# Designing a minibinder against Cytospin-A

The target is Cytospin-A, a vertebrate protein, and the sequence used here may represent just one of its domains. The binding site combines a largely hydrophobic helical face with a more polar region of loops and helices. The binder is a 63-residue miniprotein with two helices.

Target sequence: MFCYSGAQINNNEILGFLFSLIREERKDPLSALAREYGGSKRNALLKWCQKKTEGYQNIDITNFSSSWNDGLAFCALLHTYLPAHIPYQELNSQDKKRNFTLAFQAAESVGIKSTLDINEMVRTERPDWQNVMLYVTAIYKYFET

Starting binder: MNLSPAQQAIAYILMSMYRQIQAEENEEGATEEEEERAERRKRIILRLIIILLIIAAIEEQNQ

Predicted starting complex, target first:
Amino acid sequence: MFCYSGAQINNNEILGFLFSLIREERKDPLSALAREYGGSKRNALLKWCQKKTEGYQNIDITNFSSSWNDGLAFCALLHTYLPAHIPYQELNSQDKKRNFTLAFQAAESVGIKSTLDINEMVRTERPDWQNVMLYVTAIYKYFET
Amino acid sequence: MNLSPAQQAIAYILMSMYRQIQAEENEEGATEEEEERAERRKRIILRLIIILLIIAAIEEQNQ
Repeated sequence: MFCYSGAQINNNEILGFLFSLIREERKDPLSALAREYGGSKRNALLKWCQKKTEGYQNIDITNFSSSWNDGLAFCALLHTYLPAHIPYQELNSQDKKRNFTLAFQAAESVGIKSTLDINEMVRTERPDWQNVMLYVTAIYKYFET
Repeated sequence: MNLSPAQQAIAYILMSMYRQIQAEENEEGATEEEEERAERRKRIILRLIIILLIIAAIEEQNQ
């Protein structure tokens, strides 16, 4: 009864735990960005998106879900790197399928895998933020690392 | 480095809390707010583990 201090852990287990976290951090392309901007990796990537697309019309990037549901945010972000692939001035928020197609094709042209399904993106006002963030991270990784 | 039995118990609790937060993060349907909260909690837990190691090192130095 008096040995209820729970399972105890030795120095090797603590160090192994910490080293595993360090190994995962070294693999994550957002580690440097989070150090630069402070805060979480999600918030750092969001701030990067906002800064990179500063001045682009018809977008308001405040999350990784509804802010991306018409495809214009993807187009704006990729236009900053690949302006010849995306006629941003001609795009509108209503032609979502065209916007997603242009953005994903531009990203594919440089080898960024299309991990989002256009038909699913068009059907929802609130896409899965984890899947959107994963894709945006791939864009960041390609162009900024 | 020599951790006291109490320090070992505290480290176990902190690492268990970290792992539980990670497990909850991997559940489907987590919101952006839930993820931000989870990352804050994980950072606090890591700081506490580091503080625990510093305390243990100071106590070892004083022996």

All structures and shifts in binding described here are computed predictions, unconfirmed by measurement. Each design is made from the best one so far, called the baseline, and compared with it. Changes always refer to binder residues.

## 1. Ala38Phe

Ala38, in the binder's second helix, has no lasting contact with the target. Ala38Phe is a predicted regression from the baseline.

The phenylalanine finds no partner either, but the binder shifts: its N-terminus gains contact with target Leu15, while its Ala11 and Met15 leave target Ile14. Any effect of the added bulk is presumably indirect.

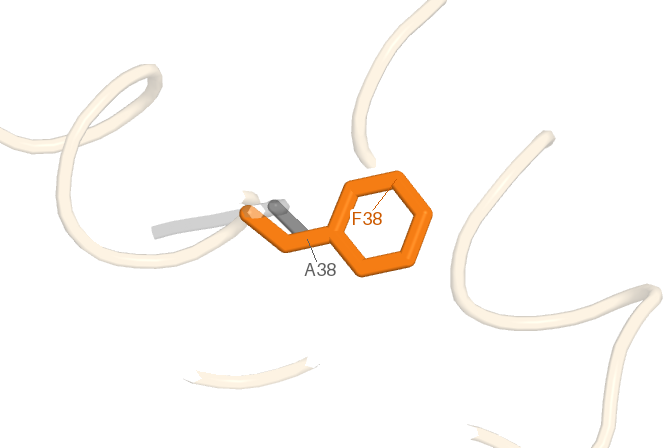
Ala38Phe has no target residue near enough to draw; close-ups show the old side chain in gray, the new in orange and target residues in blue. In every panel, a dashed line is a polar contact in that particular model; the text counts only contacts that most of the models share.

## 2. Ala11Arg + Leu46Arg

Ala11, in the first helix, rests against target Ile14, and Leu46, in the second, against target Leu21. With both arginines in place, predicted binding falls sharply.

No reliable bound arrangement emerges. Long, charged side chains probably suit this hydrophobic face poorly, though either change could be responsible.

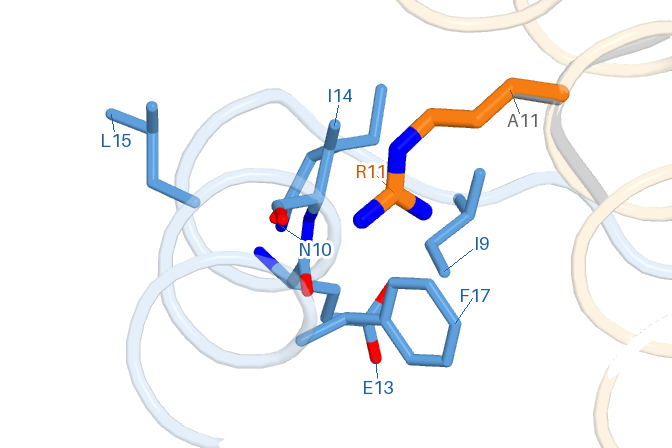
Ala11Arg, superimposed on the baseline pose, with target residues including Ile9, Ile14, Leu15 and Phe17.

## 3. Met1Ala + Arg43Thr

Met1 makes a backbone hydrogen bond to target Asn11, and Arg43, in the second helix, grazes target Gly39 and Ser40. The pair appears detrimental to predicted binding.

Ala1 only brushes target Asn11 and Leu15, and Thr43 makes no consistent contact. Shortening both side chains may loosen the interface at two places.

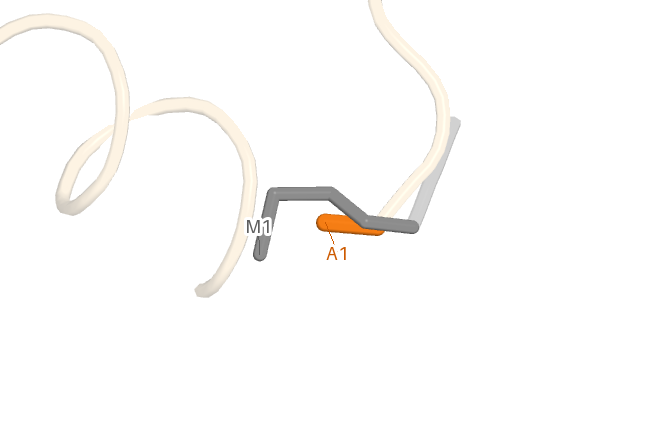
Met1Ala, with the old binder superimposed on the new pose and no target residue near enough to draw.

## 4. Glu35Arg + Leu46Tyr

Glu35, in the second helix, lies against target Trp129, and Leu46 against target Leu21. Together, these changes weaken predicted binding.

The model cannot place this binder with confidence. The charge reversal may be unwelcome near target Arg42, or the tyrosine may fit poorly where leucine sat.

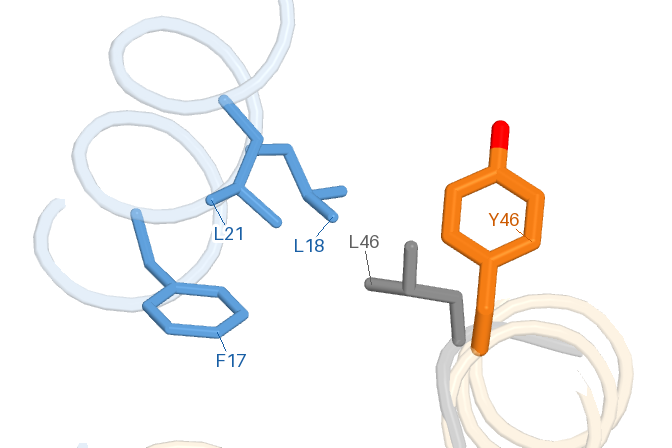
Leu46Tyr, superimposed on the baseline pose, with target Phe17, Leu18 and Leu21.

## 5. Leu3Thr

Leu3, in the N-terminal loop, makes glancing contact with target Asn11 and Ile14. For the Leu3Thr variant, predicted binding persists essentially unchanged.

Thr3 still skims target Ile14. Binder Arg19 and Gln22 gain polar contacts with target Glu24, while binder Leu46 leaves target Leu21, so gains and losses may cancel.

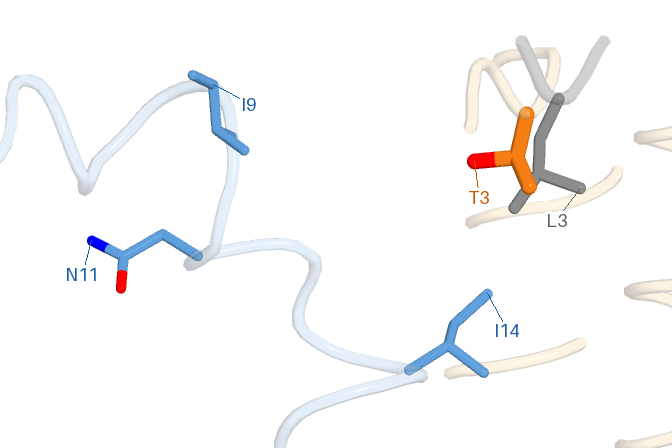
Leu3Thr, with target Ile9, Asn11 and Ile14.

## 6. Met15Leu + Glu32Phe

Met15, in the first helix, touches target Ile9, Ile14 and Phe17. Glu32, in the second, nestles among target Arg42, Asn63, Phe64 and Trp129, forming a salt bridge with Arg42 and a hydrogen bond to the Phe64 backbone. This variant behaves as a compromised binder in the prediction.

The binder moves, putting its Leu15 against target Phe17 and Leu18 and its Phe32 against target Asn43. Phenylalanine cannot reproduce the carboxylate's bonds, a plausible cost, although Met15Leu may also contribute.

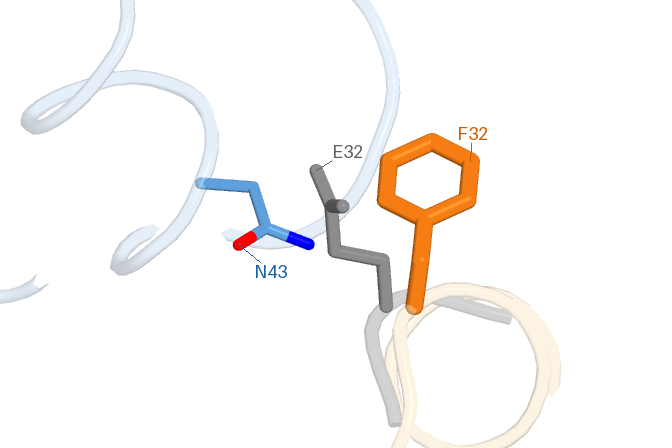
Glu32Phe and target Asn43, with the old binder superimposed on the new pose.

## 7. Ala30Leu + Glu36Pro

Ala30, in the loop between the helices, makes a backbone hydrogen bond to target Trp129. Glu36, in the second helix, hydrogen-bonds to target Ser40 and forms a salt bridge with target Arg42. The prediction shows no real change from the baseline.

Leu30 keeps the backbone bond, while Pro36 merely rests on target Ser40. New contacts from binder Glu39 to target Lys41, and from binder Ile49 to target Phe17, may offset the lost polar bonds.

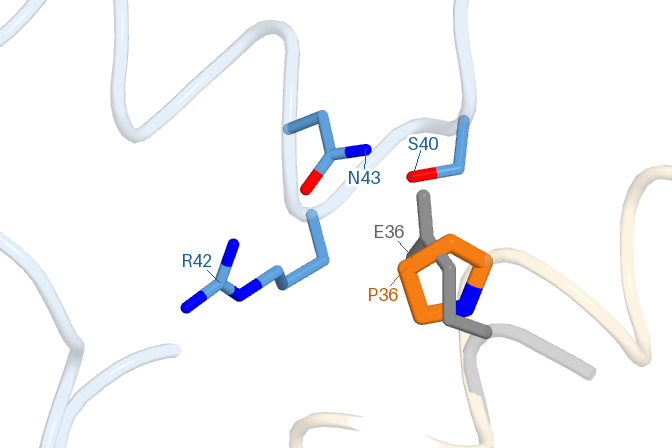
Glu36Pro, with target Ser40, Arg42 and Asn43.

## 8. Glu36Asp

Glu36, which bonds to target Ser40 and Arg42, is shortened by one methylene group. With Glu36Asp in place, predicted binding rises greatly, and this design becomes the baseline.

Asp36 keeps both bonds, and binder Glu39 now touches target Lys41 and hydrogen-bonds to its backbone. Design 7 also gained the Lys41 contact, but sacrificed the bonds at position 36. The shorter acid probably allows a closer fit while preserving them.

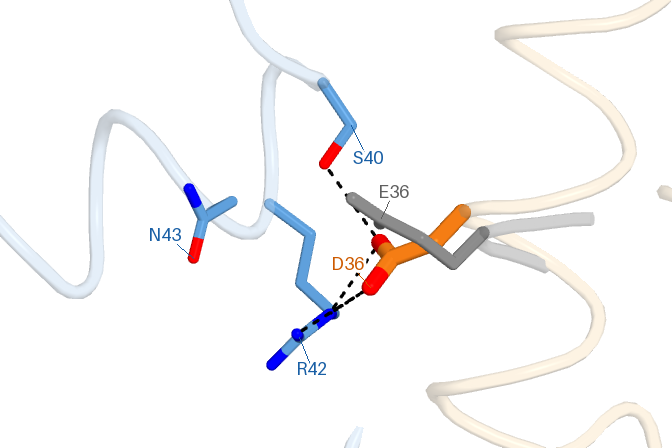
Glu36Asp, with target Ser40, Arg42 and Asn43.

## 9. Met1Glu + Arg19Phe

In this baseline, Met1 leans on target Asn11, and Arg19, in the first helix, on target Phe17. The pair appears severely detrimental to predicted binding.

Glu1 bonds to target Asn11 through its backbone, and Phe19 meets target Phe17 and Leu21. The binder also shifts, losing contacts with target Ile9 and Ile14 and gaining others at its N-terminus. These contacts do not readily explain so large a drop.

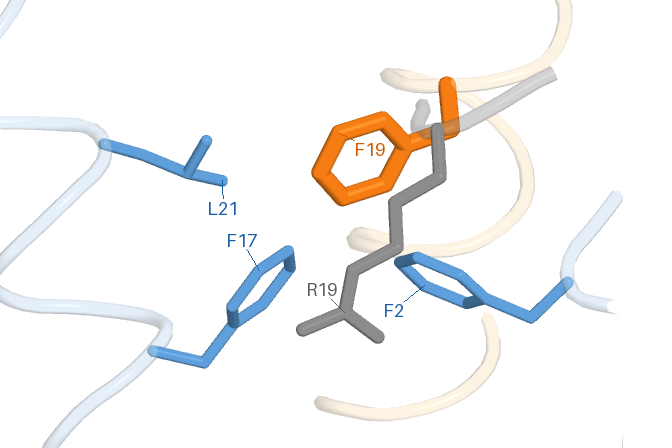
Arg19Phe, with target Phe2, Phe17 and Leu21.

## 10. Leu3Arg + Glu39Ile

Leu3 contacts target Ile14. Glu39, in the second helix, lies against target Ser40 and Lys41 and hydrogen-bonds to the Lys41 backbone. These changes are predicted to weaken binding.

Arg3 hardly reaches target Asn11, Ile39 has no stable partner, and in the altered pose binder Glu32 loses its bond to target Phe64. Removing the acid may unsettle the polar region, but the arginine's share is unknown.

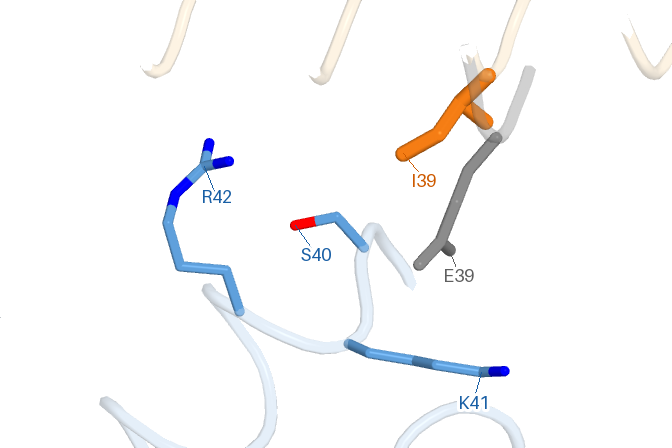
Glu39Ile, with target Ser40, Lys41 and Arg42.

## 11. Asn2Phe + Glu32Arg

Asn2, in the N-terminal loop, grazes target Asn11, while Glu32 bonds to target Arg42 and Phe64. For this variant, predicted binding deteriorates.

Phe2 remains peripheral, and Arg32 bonds instead to target Asn43 and Thr62. The binder repositions, losing contacts with target Trp129 and the salt bridge from its Asp36 to target Arg42. As in design 6, losing the acid at position 32 is the likelier cause.

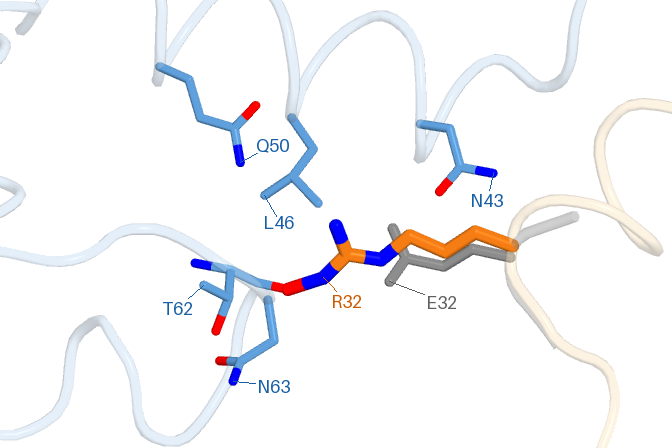
Glu32Arg, with the old binder superimposed on the new pose, near target residues including Asn43, Thr62 and Asn63.

## 12. Glu39Ile + Ile49Phe

Glu39 engages target Ser40 and Lys41, and Ile49, in the second helix, touches target Phe17. This variant is predicted to behave as a badly compromised binder.

No trustworthy pose is found. Isoleucine cannot supply the glutamate's hydrogen bond, and the larger ring may crowd the hydrophobic face, but these effects cannot be separated.

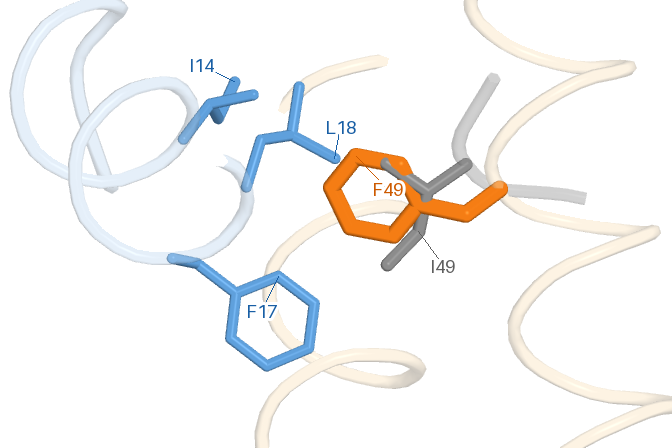
Ile49Phe, with target Ile14, Phe17 and Leu18.

## 13. Ile13Leu + Asp36Glu

Ile13, in the first helix, brushes target Phe2, and Asp36 bonds to target Ser40 and Arg42. The computed result is a regression from the baseline.

Leu13 makes no persistent contact. Glu36 keeps both bonds, but binder Glu39 loses target Lys41. This mirrors design 8 and supports the inference that the acid's length matters.

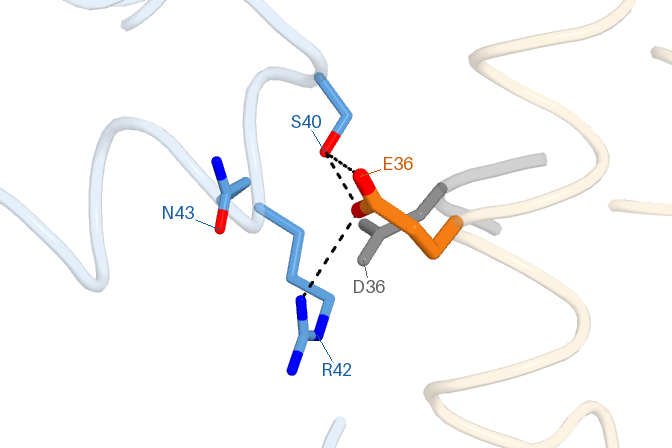
Asp36Glu, with target Ser40, Arg42 and Asn43.

## 14. Glu39Asp + Ile50Arg

Glu39 contacts target Ser40 and Lys41, whereas Ile50, in the second helix, has no regular partner. With both changes in place, predicted binding rises, making this the new baseline.

Asp39 preserves the glutamate's contacts, and Arg50 reaches target Ile22, despite the like charge of target Arg26 nearby. The binder shifts, gaining N-terminal contacts with target Leu15 and giving up others with target Ile9 and Ile14. Either the shorter acid or the new packing could account for the gain.

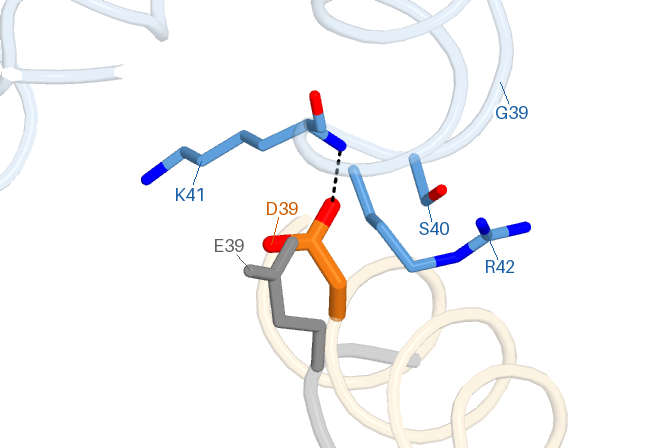
Glu39Asp, with target Gly39, Ser40, Lys41 and Arg42.

## 15. Ala30Val

Ala30 hydrogen-bonds to target Trp129 through its backbone. Ala30Val appears inconsequential for predicted binding.

Val30 retains that bond, as Leu30 did in design 7, probably because a backbone interaction depends little on the side chain.

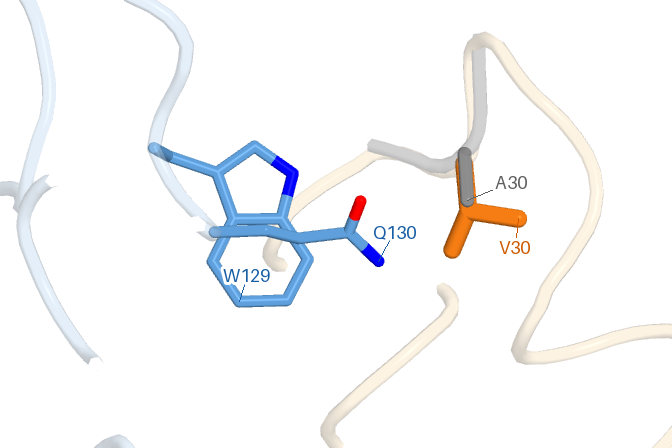
Ala30Val, with target Trp129 and Gln130.

## 16. Met1Leu + Tyr12Leu

Met1 now touches target Leu15 and makes a backbone bond to target Asn11. Tyr12, in the first helix, lies against target Phe2. The two changes strengthen predicted binding and are carried into the baseline.

Leu1 keeps the methionine's contacts, while Leu12 settles against target Ile9 and Ile14; binder Leu53 loses target Leu18. Leucine may fit between the isoleucines better than tyrosine, though neither change is tested alone.

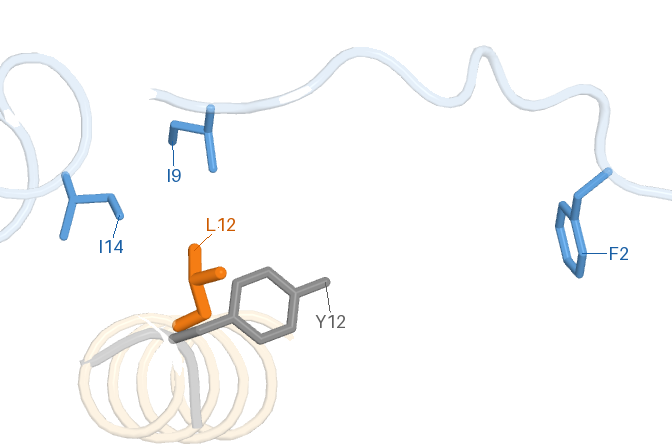
Tyr12Leu, with target Phe2, Ile9 and Ile14.

## 17. Thr31Ser

Thr31, in the connecting loop, only skims target Trp129. For the Thr31Ser variant, predicted binding stays much the same.

Ser31 makes the same faint contact, suggesting that the missing methyl group contributes little.

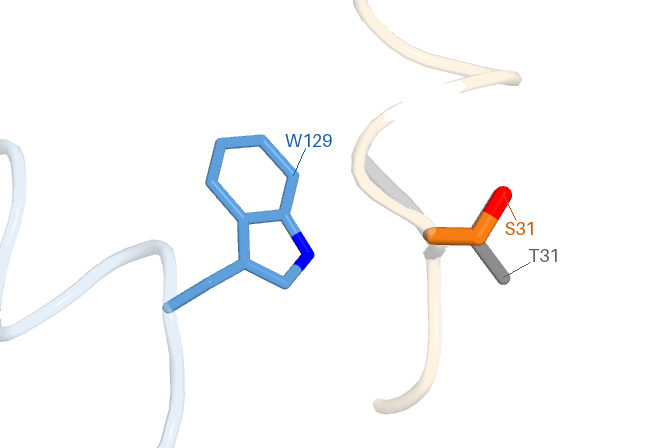
Thr31Ser, with target Trp129.

## 18. Asn2His + Ile21Ala

Asn2 grazes target Asn11, and Ile21, in the first helix, has no sustained target contact. In the model, this variant behaves as a compromised binder.

Both new residues remain similarly detached, and binder Ala11 loses target Leu18. The contacts explain little; Ile21 might support the binder's own fold.

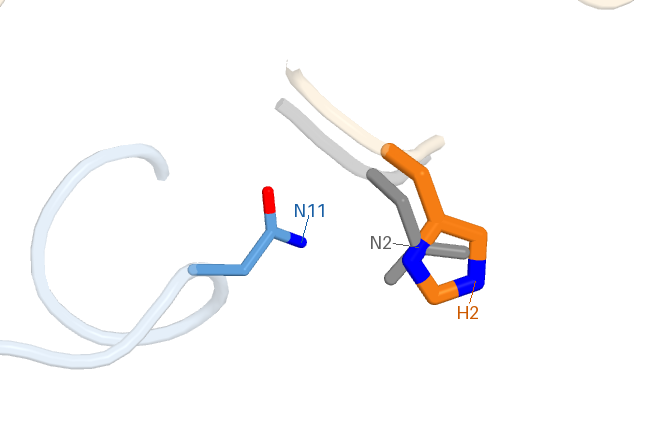
Asn2His, with target Asn11.

## 19. Ala30Val + Arg43Gln

Ala30 makes its backbone bond to target Trp129, and Arg43 now hydrogen-bonds to the backbone of target Gly39. The prediction is no appreciable change from the baseline.

Val30 and Gln43 preserve these bonds. Binder Asp36 gains packing against target Arg42, while binder Glu25 loses a backbone bond to target Gln130. Position 43 seems able to serve without a positive charge.

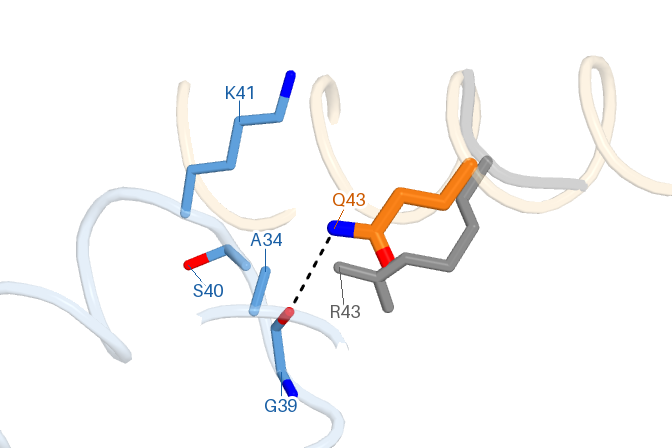
Arg43Gln, with target Ala34, Gly39, Ser40 and Lys41.

## The best design

Design 16 is the best overall, carrying Met1Leu + Tyr12Leu + Glu36Asp + Glu39Asp + Ile50Arg. It is predicted to bind far better than the starting binder, and its interface is modelled with confidence.

Final binder: LNLSPAQQAIALILMSMYRQIQAEENEEGATEEEEDRADRRKRIILRLIRILLIIAAIEEQNQ

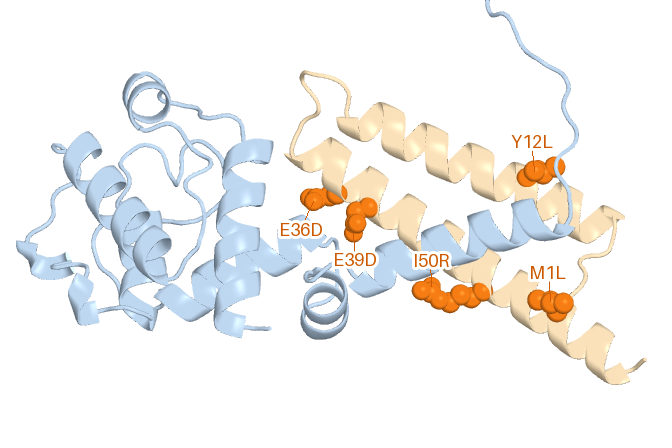
The final complex, with the target in pale blue, the binder in pale orange and side chains that differ from the start as orange spheres.

## What this target wants from a binder

In the polar region, the predictions favor acidic side chains of suitable length. Binder Glu32 bonds to target Arg42 and Phe64, Asp36 to target Ser40 and Arg42, and Asp39 to the target Lys41 backbone. Aspartate at position 36 is the best-supported choice, since it gives a large predicted gain by itself. Binder position 43 can bond to target Gly39 with arginine or glutamine, while loop positions 30 and 31, beside target Trp129, tolerate the modest substitutions tried.

On the hydrophobic face, the predictions favor mostly aliphatic side chains. Binder Leu1 and Leu3 cover target Leu15, Leu12 meets target Ile9 and Ile14, and Ala11, Met15, Leu46 and Ile49 line the surface formed by target Phe17, Leu18, Leu21 and Ile22. Binder Arg50 also reaches target Ile22.

The predictions argue against removing the acids at binder positions 32 and 39, placing arginine at 11 or 46, and adding aromatic bulk at 19, 46 or 49. Those warnings come from paired changes, so each is provisional. Ala38Phe alone lowers predicted binding, so even positions that do not touch the target call for care with bulky side chains.